A phenylalanine stood out on one loop of this acylphosphatase from Lactobacillales, at the edge of a site that also offered two tyrosines, a pair of glycines and scattered charges. The starting design was a helical minibinder of 67 residues. All structures and binding effects here were computed, and none was measured.

Target sequence: MRKKLVFHGKLSEGGVKYVAQRYAMQFHLTGVSSRGPEGTVVAEVQGNEDAIDQFKKKMAAGNQFFSVDKIDEETIPEIDEKMFRIG

Starting binder: SDDFPGNATLEQRMAVVIMTLEELKEAGKSTSKVSDEELRELVRNAPEDMTARGVRRAVLKIYARAQ

Folding the sequences together gives this model.
């Protein structure tokens, strides 16, 4: 399964794209993270649905350097890929 | 990858700080003894060639001194 996630919140610092990459690797997800419009971060994540749910929960928890207020989610077509990259 | 020898951006360094703090919390250790600004300054002042492992070690060292 592949999902497009748009993270909204206080995301200007904390290396959010790279934190997403580290969680994705932990949960065996492939995909990409990049800066989106209007201060958002966009991640496409592909793998097991339970692993995607764990990824979302880790990101939503935030930390002392960034916070997530909302996650918009859309199921998108899978692609052939082997890594989680920075866009 | 987890290692970024040379040219690490502030974003890459801060992500390593965050993951190291999570490691400390998972080990049952307090992370409140060092301020956010002290951690930002550690990242800003790190040599440009410092690796991800180097950043992690620096964070662990500052927390060891704070006890």

The binder's first helix lay across the target's Tyr18, Val19 and Tyr23, while its first and second helices both met the loop phenylalanine, Phe65. Every replacement below was made in the binder.

## Mutant 1: E11S and V16I

The E11S and V16I variant was predicted to bind better, and it became the current lead. In helix 1, Glu11 had lain against target Gly15 and Tyr18 and formed a salt bridge with Arg35, whereas serine kept only Tyr18. Val16 had grazed target Arg22, and isoleucine made no lasting contact. Binder Ala15 now reached target Gly15, and Val17 reached Phe65, so the helix may have settled more comfortably, though neither replacement could be credited alone.

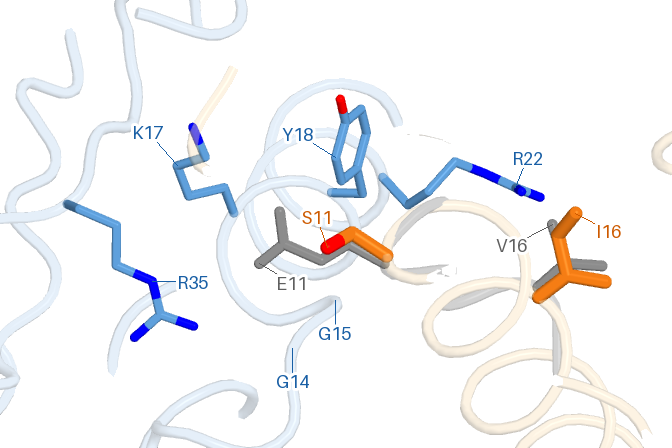
E11S and V16I near target Gly15, Tyr18, Arg22 and Arg35, with old side chains gray, new ones orange and target residues blue. Throughout, dashed lines are the polar contacts of just the one model drawn; the discussion ignores those that don't recur across predictions.

## Mutant 2: D3V and I18F

Put simply, D3V with I18F made the modelled binder stick far less tightly. Ile18, in helix 1, had nestled among target Val19, Asn63, Phe65 and Phe66. Phenylalanine kept these and added Glu13 and Gly15, but binder Met14 lost target Gly14 and Val17 lost Phe65, suggesting that the ring shifted its neighbours. In the N-terminal loop, D3V removed only a glancing contact with target Tyr18.

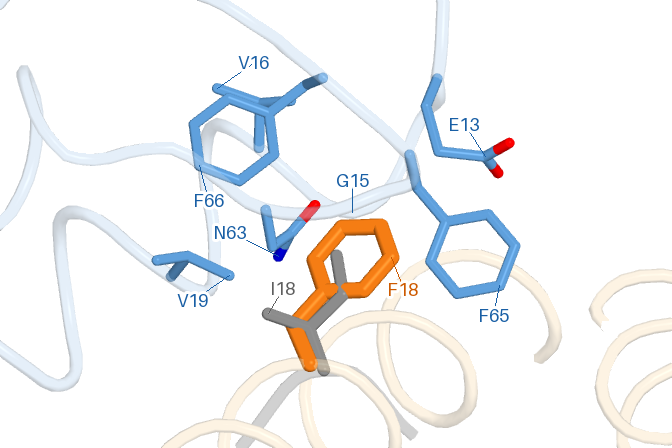
I18F among target Glu13, Gly15, Val19, Asn63, Phe65 and Phe66.

## Mutant 3: I18Y and E22D

Our calculations indicated that I18Y with E22D strongly disfavored complex formation. No reliable pose emerged. Tyrosine may have crowded the space that held Ile18, or the shorter aspartate may have missed Glu22's hydrogen bond to target Tyr23 and salt bridge to Lys58.

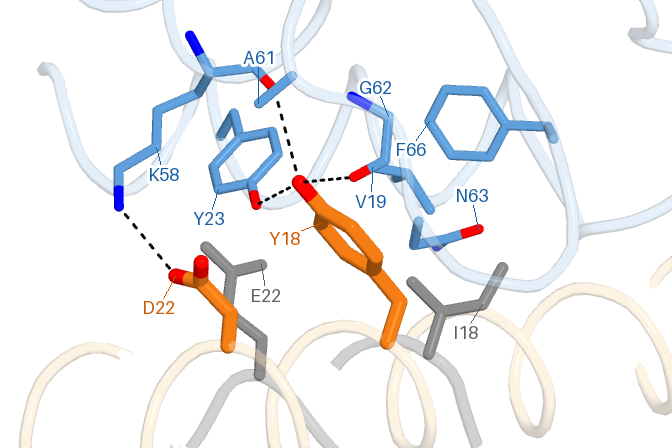
I18Y and E22D with target Val19, Tyr23, Lys58, Asn63 and Phe66.

## Mutant 4: R40F

Once R40F was in the sequence, predicted affinity was much lower. Arg40, in helix 2, had rested against target Glu13 and Phe65 and formed a salt bridge with the glutamate. Phenylalanine touched both but could not pair with the charge. This replacement came alone, so the lost salt bridge was the likeliest cause.

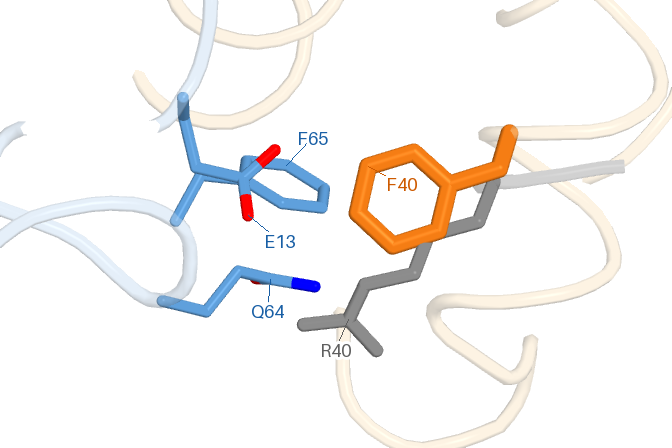
R40F beside target Glu13, Gln64 and Phe65.

## Mutant 5: A15S and E22L

A15S with E22L left the computed hold looser than the current lead's. Ala15 had sat against target Gly15 and Tyr18; serine met Tyr18 and Val19 instead, bringing a hydroxyl to a largely nonpolar surface. Leucine gave up Glu22's polar links to target Tyr23 and Lys58 for only faint contacts. Either change could have been responsible.

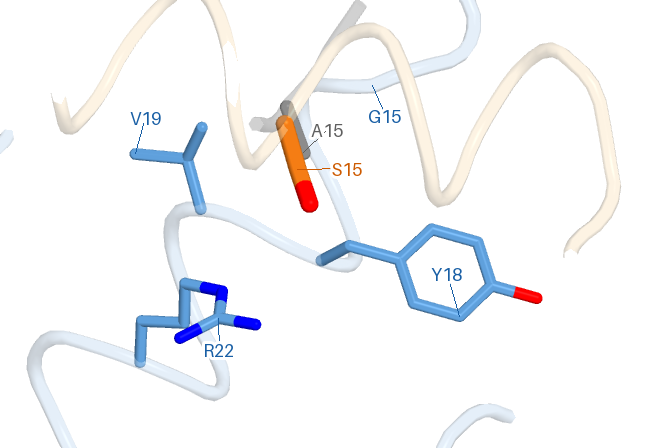
A15S near target Gly15, Tyr18, Val19 and Arg22.

## Mutant 6: D2Y and A15D

The D2Y and A15D variant was predicted to bind far worse, and it could not be placed with confidence. Tyrosine removed the charge that had paired Asp2, in the N-terminal loop, with target Arg35. Aspartate at 15 would have pushed a carboxylate against target Gly15 and Tyr18, where shedding its water was probably costly.

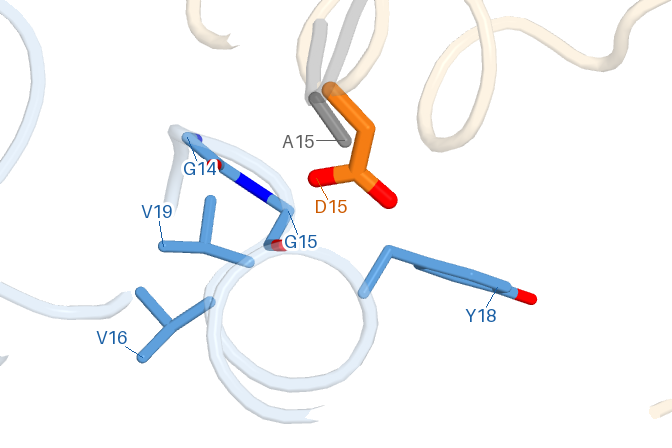
A15D with target Gly14, Gly15, Val16, Tyr18 and Val19.

## Mutant 7: D2E and L39H

D2E with L39H made the binder stick much less tightly in the model. Glutamate traded Asp2's salt bridge with target Arg35 for one with Lys17. In helix 2, histidine touched target Phe65 as Leu39 had, while binder Ile18 slipped off target Asn63 and Phe66. A polar ring might have suited that spot poorly, but the contacts did not clearly explain so large a drop.

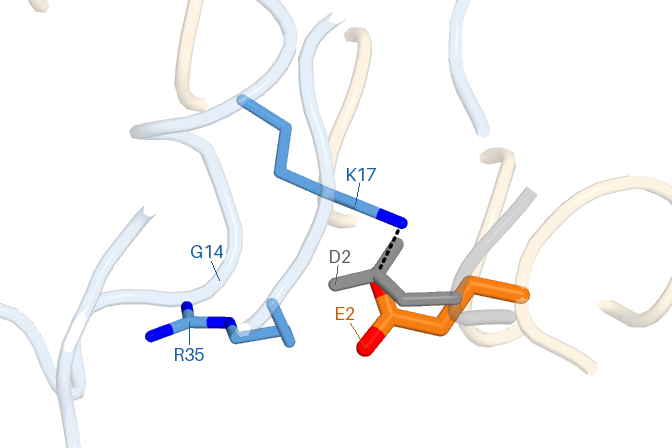
D2E near target Gly14, Lys17 and Arg35, with the old binder overlaid on the new pose.

## Mutant 8: D36S

The calculations indicated that D36S favored complex formation, making this mutant the current lead. Asp36, in helix 2, had hydrogen-bonded to target Gln64 and leaned on both it and Phe65. Serine kept the hydrogen bond and the Phe65 contact, presumably at less cost than a charge beside an aromatic ring. Binder Leu21 gained target Gln64, while Glu22 lost its salt bridge to Lys58.

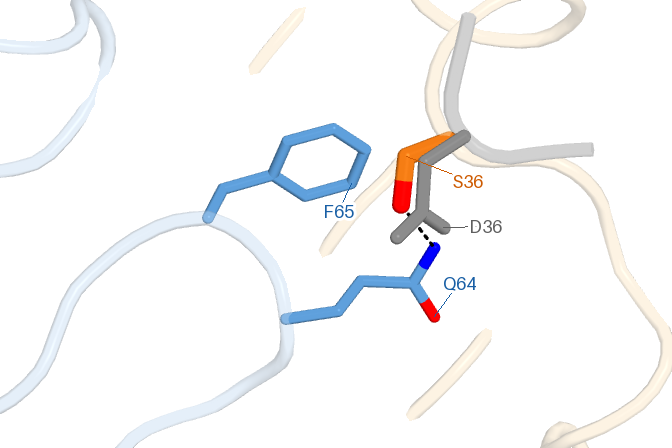
D36S beside target Gln64 and Phe65.

## Mutant 9: E22L and L39E

With E22L and L39E in place, expected affinity fell steeply, and no dependable pose was found. Glu22 had only brushed the target in the current lead. Suspicion therefore fell more on L39E, which put a charge where leucine had covered target Phe65.

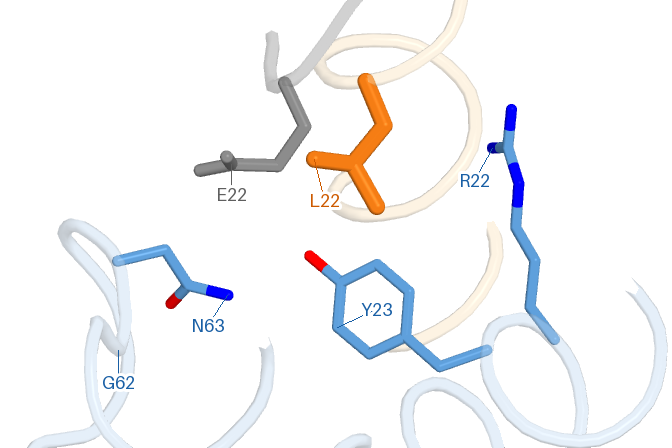
E22L near target Arg22, Tyr23, Gly62 and Asn63.

## Mutant 10: E22A

E22A left the predicted hold about as it was, and it was not carried forward. Glutamate had skimmed target Tyr23, Gly62 and Asn63, and alanine skimmed only Tyr23. The long acidic side chain apparently contributed little in this background.

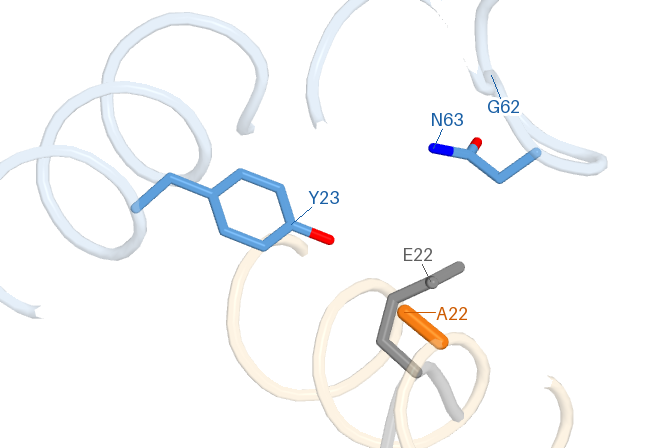
E22A near target Tyr23, Gly62 and Asn63.

## Mutant 11: A8L and E26D

The A8L and E26D variant was predicted to bind worse. Both positions lay in helix 1. Leucine lost Ala8's light touch on target Tyr18, while aspartate preserved Glu26's salt bridge with Lys58. Elsewhere, binder Asp2 let go of target Lys17 and Ile18 of Asn63, so a small shift in pose may have been the cause.

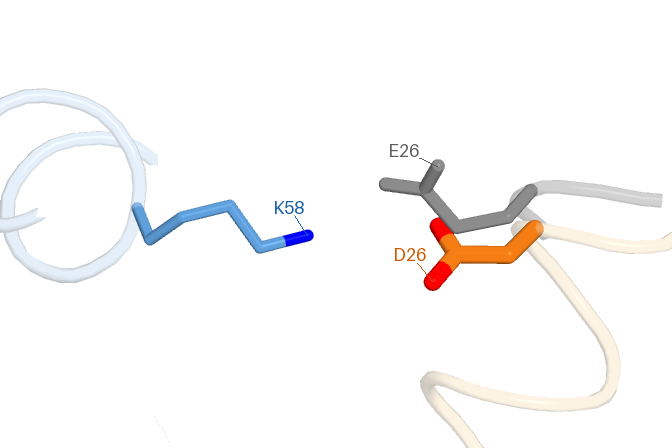
E26D beside target Lys58.

## Mutant 12: I18W and S35L

In short, I18W with S35L made the modelled binder stick far less tightly. The pose became uncertain. Ser35, in the loop before helix 2, had scarcely met target Gln64, whereas Ile18 was surrounded by target residues. Tryptophan was probably too bulky there, in keeping with the earlier aromatic replacements.

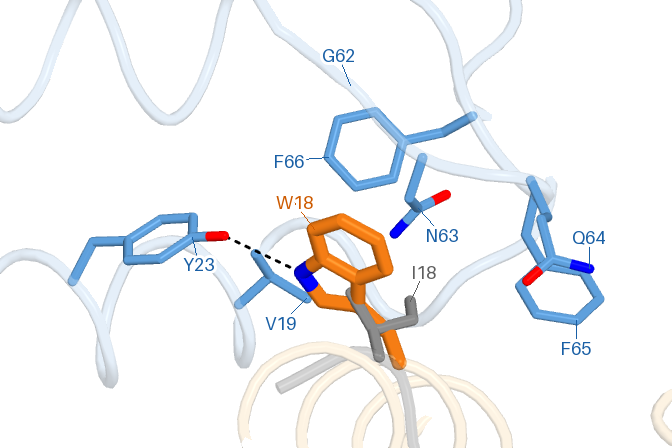
I18W among target Val19, Tyr23, Asn63, Phe65 and Phe66.

## Mutant 13: D2N and V34K

Our calculations indicated that D2N with V34K strongly disfavored the complex. Neutral asparagine lost Asp2's salt bridge to target Lys17. Lysine, in the loop before helix 2, grazed target Gln64 as valine had, but binder Leu21 came away from it. Binder Glu22 regained its links to target Tyr23 and Lys58, evidently without making up for the losses.

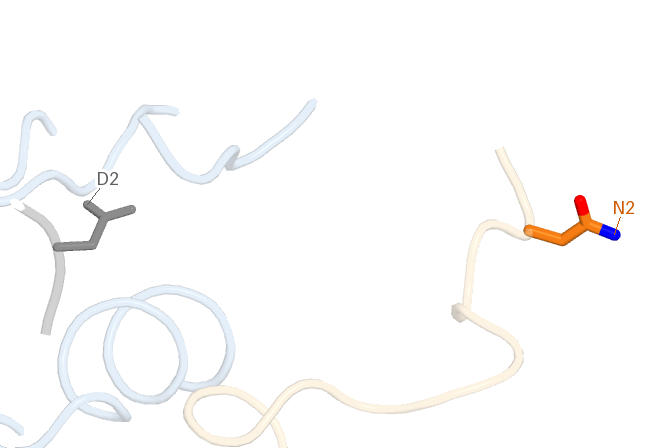
D2N, with the old binder overlaid on the new pose and no target residue near enough to draw.

## Mutant 14: M14S

Once M14S was introduced, predicted affinity was far lower. Met14, in helix 1, had spanned target Gly14 and Phe65, and serine reached only the glycine. Binder Ser36 also lost target Phe65. This lone replacement suggested that methionine's long nonpolar chain was needed to cover the ring.

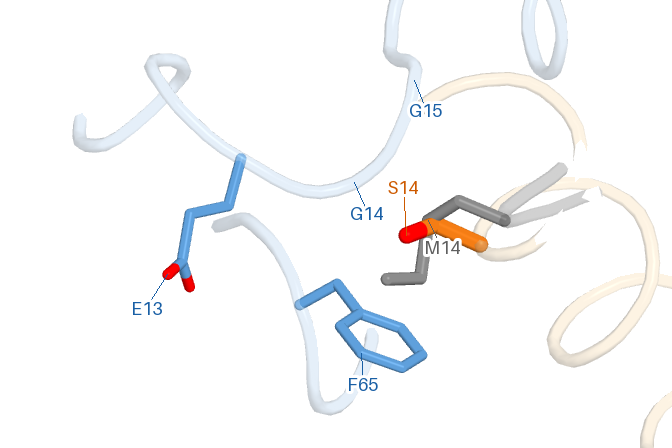
M14S with target Glu13, Gly14, Gly15 and Phe65.

## Mutant 15: E23R and L39T

E23R with L39T tightened the computed hold, and the pair became the current lead. Position 23, in helix 1, had no stable target contact before or after. Threonine touched target Phe65 more lightly than Leu39 had, and binder Leu21 moved from Gln64 onto that ring, while Ile18 lost target Asn63 and Phe66. Similar shifts had accompanied L39H, so the contacts did not explain the gain.

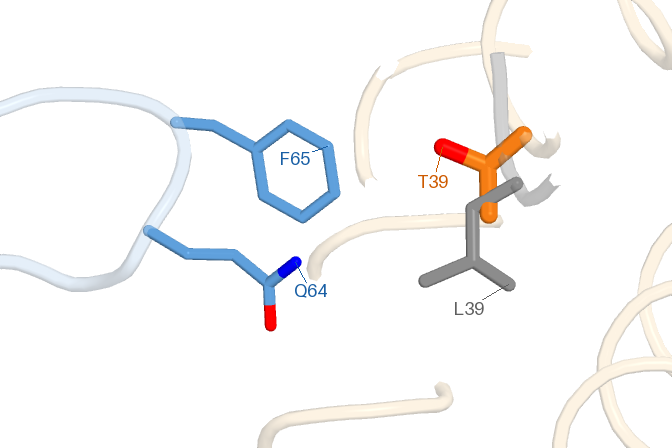
L39T beside target Gln64 and Phe65.

## Mutant 16: I18W and R40Y

The I18W and R40Y variant was predicted to bind far worse, with no trustworthy pose. Tryptophan replaced the isoleucine lying against target Val19 and Phe65, and tyrosine removed the charge paired with Glu13. Both echoed earlier losses, but their shares could not be separated.

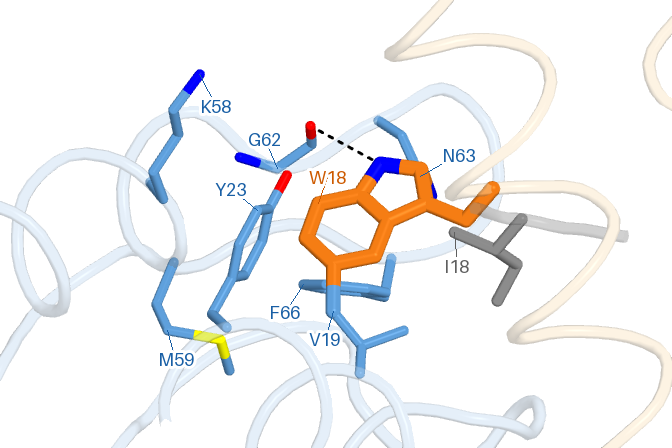
I18W among target Val19, Tyr23, Met59, Asn63 and Phe66.

## What the target wanted

The best design was mutant 15, carrying E11S, V16I, E23R, D36S and L39T. It was predicted to bind far better than the start, with a confidently modelled interface.

Final binder: SDDFPGNATLSQRMAIVIMTLERLKEAGKSTSKVSSEETRELVRNAPEDMTARGVRRAVLKIYARAQ

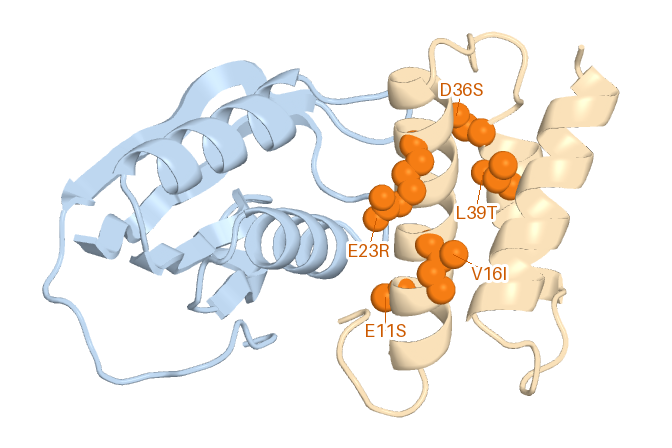
The final complex, with the target pale blue, the binder pale orange and side chains differing from the start as orange spheres.

The predictions favored nonpolar cover for target Phe65, supplied by binder Met14, Ile18 and Leu21. Along target Gly15 and Tyr18 they favored small side chains, Ser11 and Ala15, with binder Met19 lying against target Arg22 and Tyr23. At the rim, the clearest preferences were a small, neutral hydrogen-bonding residue at 36 for target Gln64 and arginine at 40 for Glu13. The final model also paired binder Glu26 with target Lys58 and Asp3 with Lys17, while position 22 tolerated alanine.

The predictions argued most directly against shortening Met14 to serine or trading Arg40 for an aromatic ring. They also disfavored aromatics at 18, polar residues at 15, histidine or glutamate at 39 and changes to Asp2, although each of these was seen only alongside a second replacement.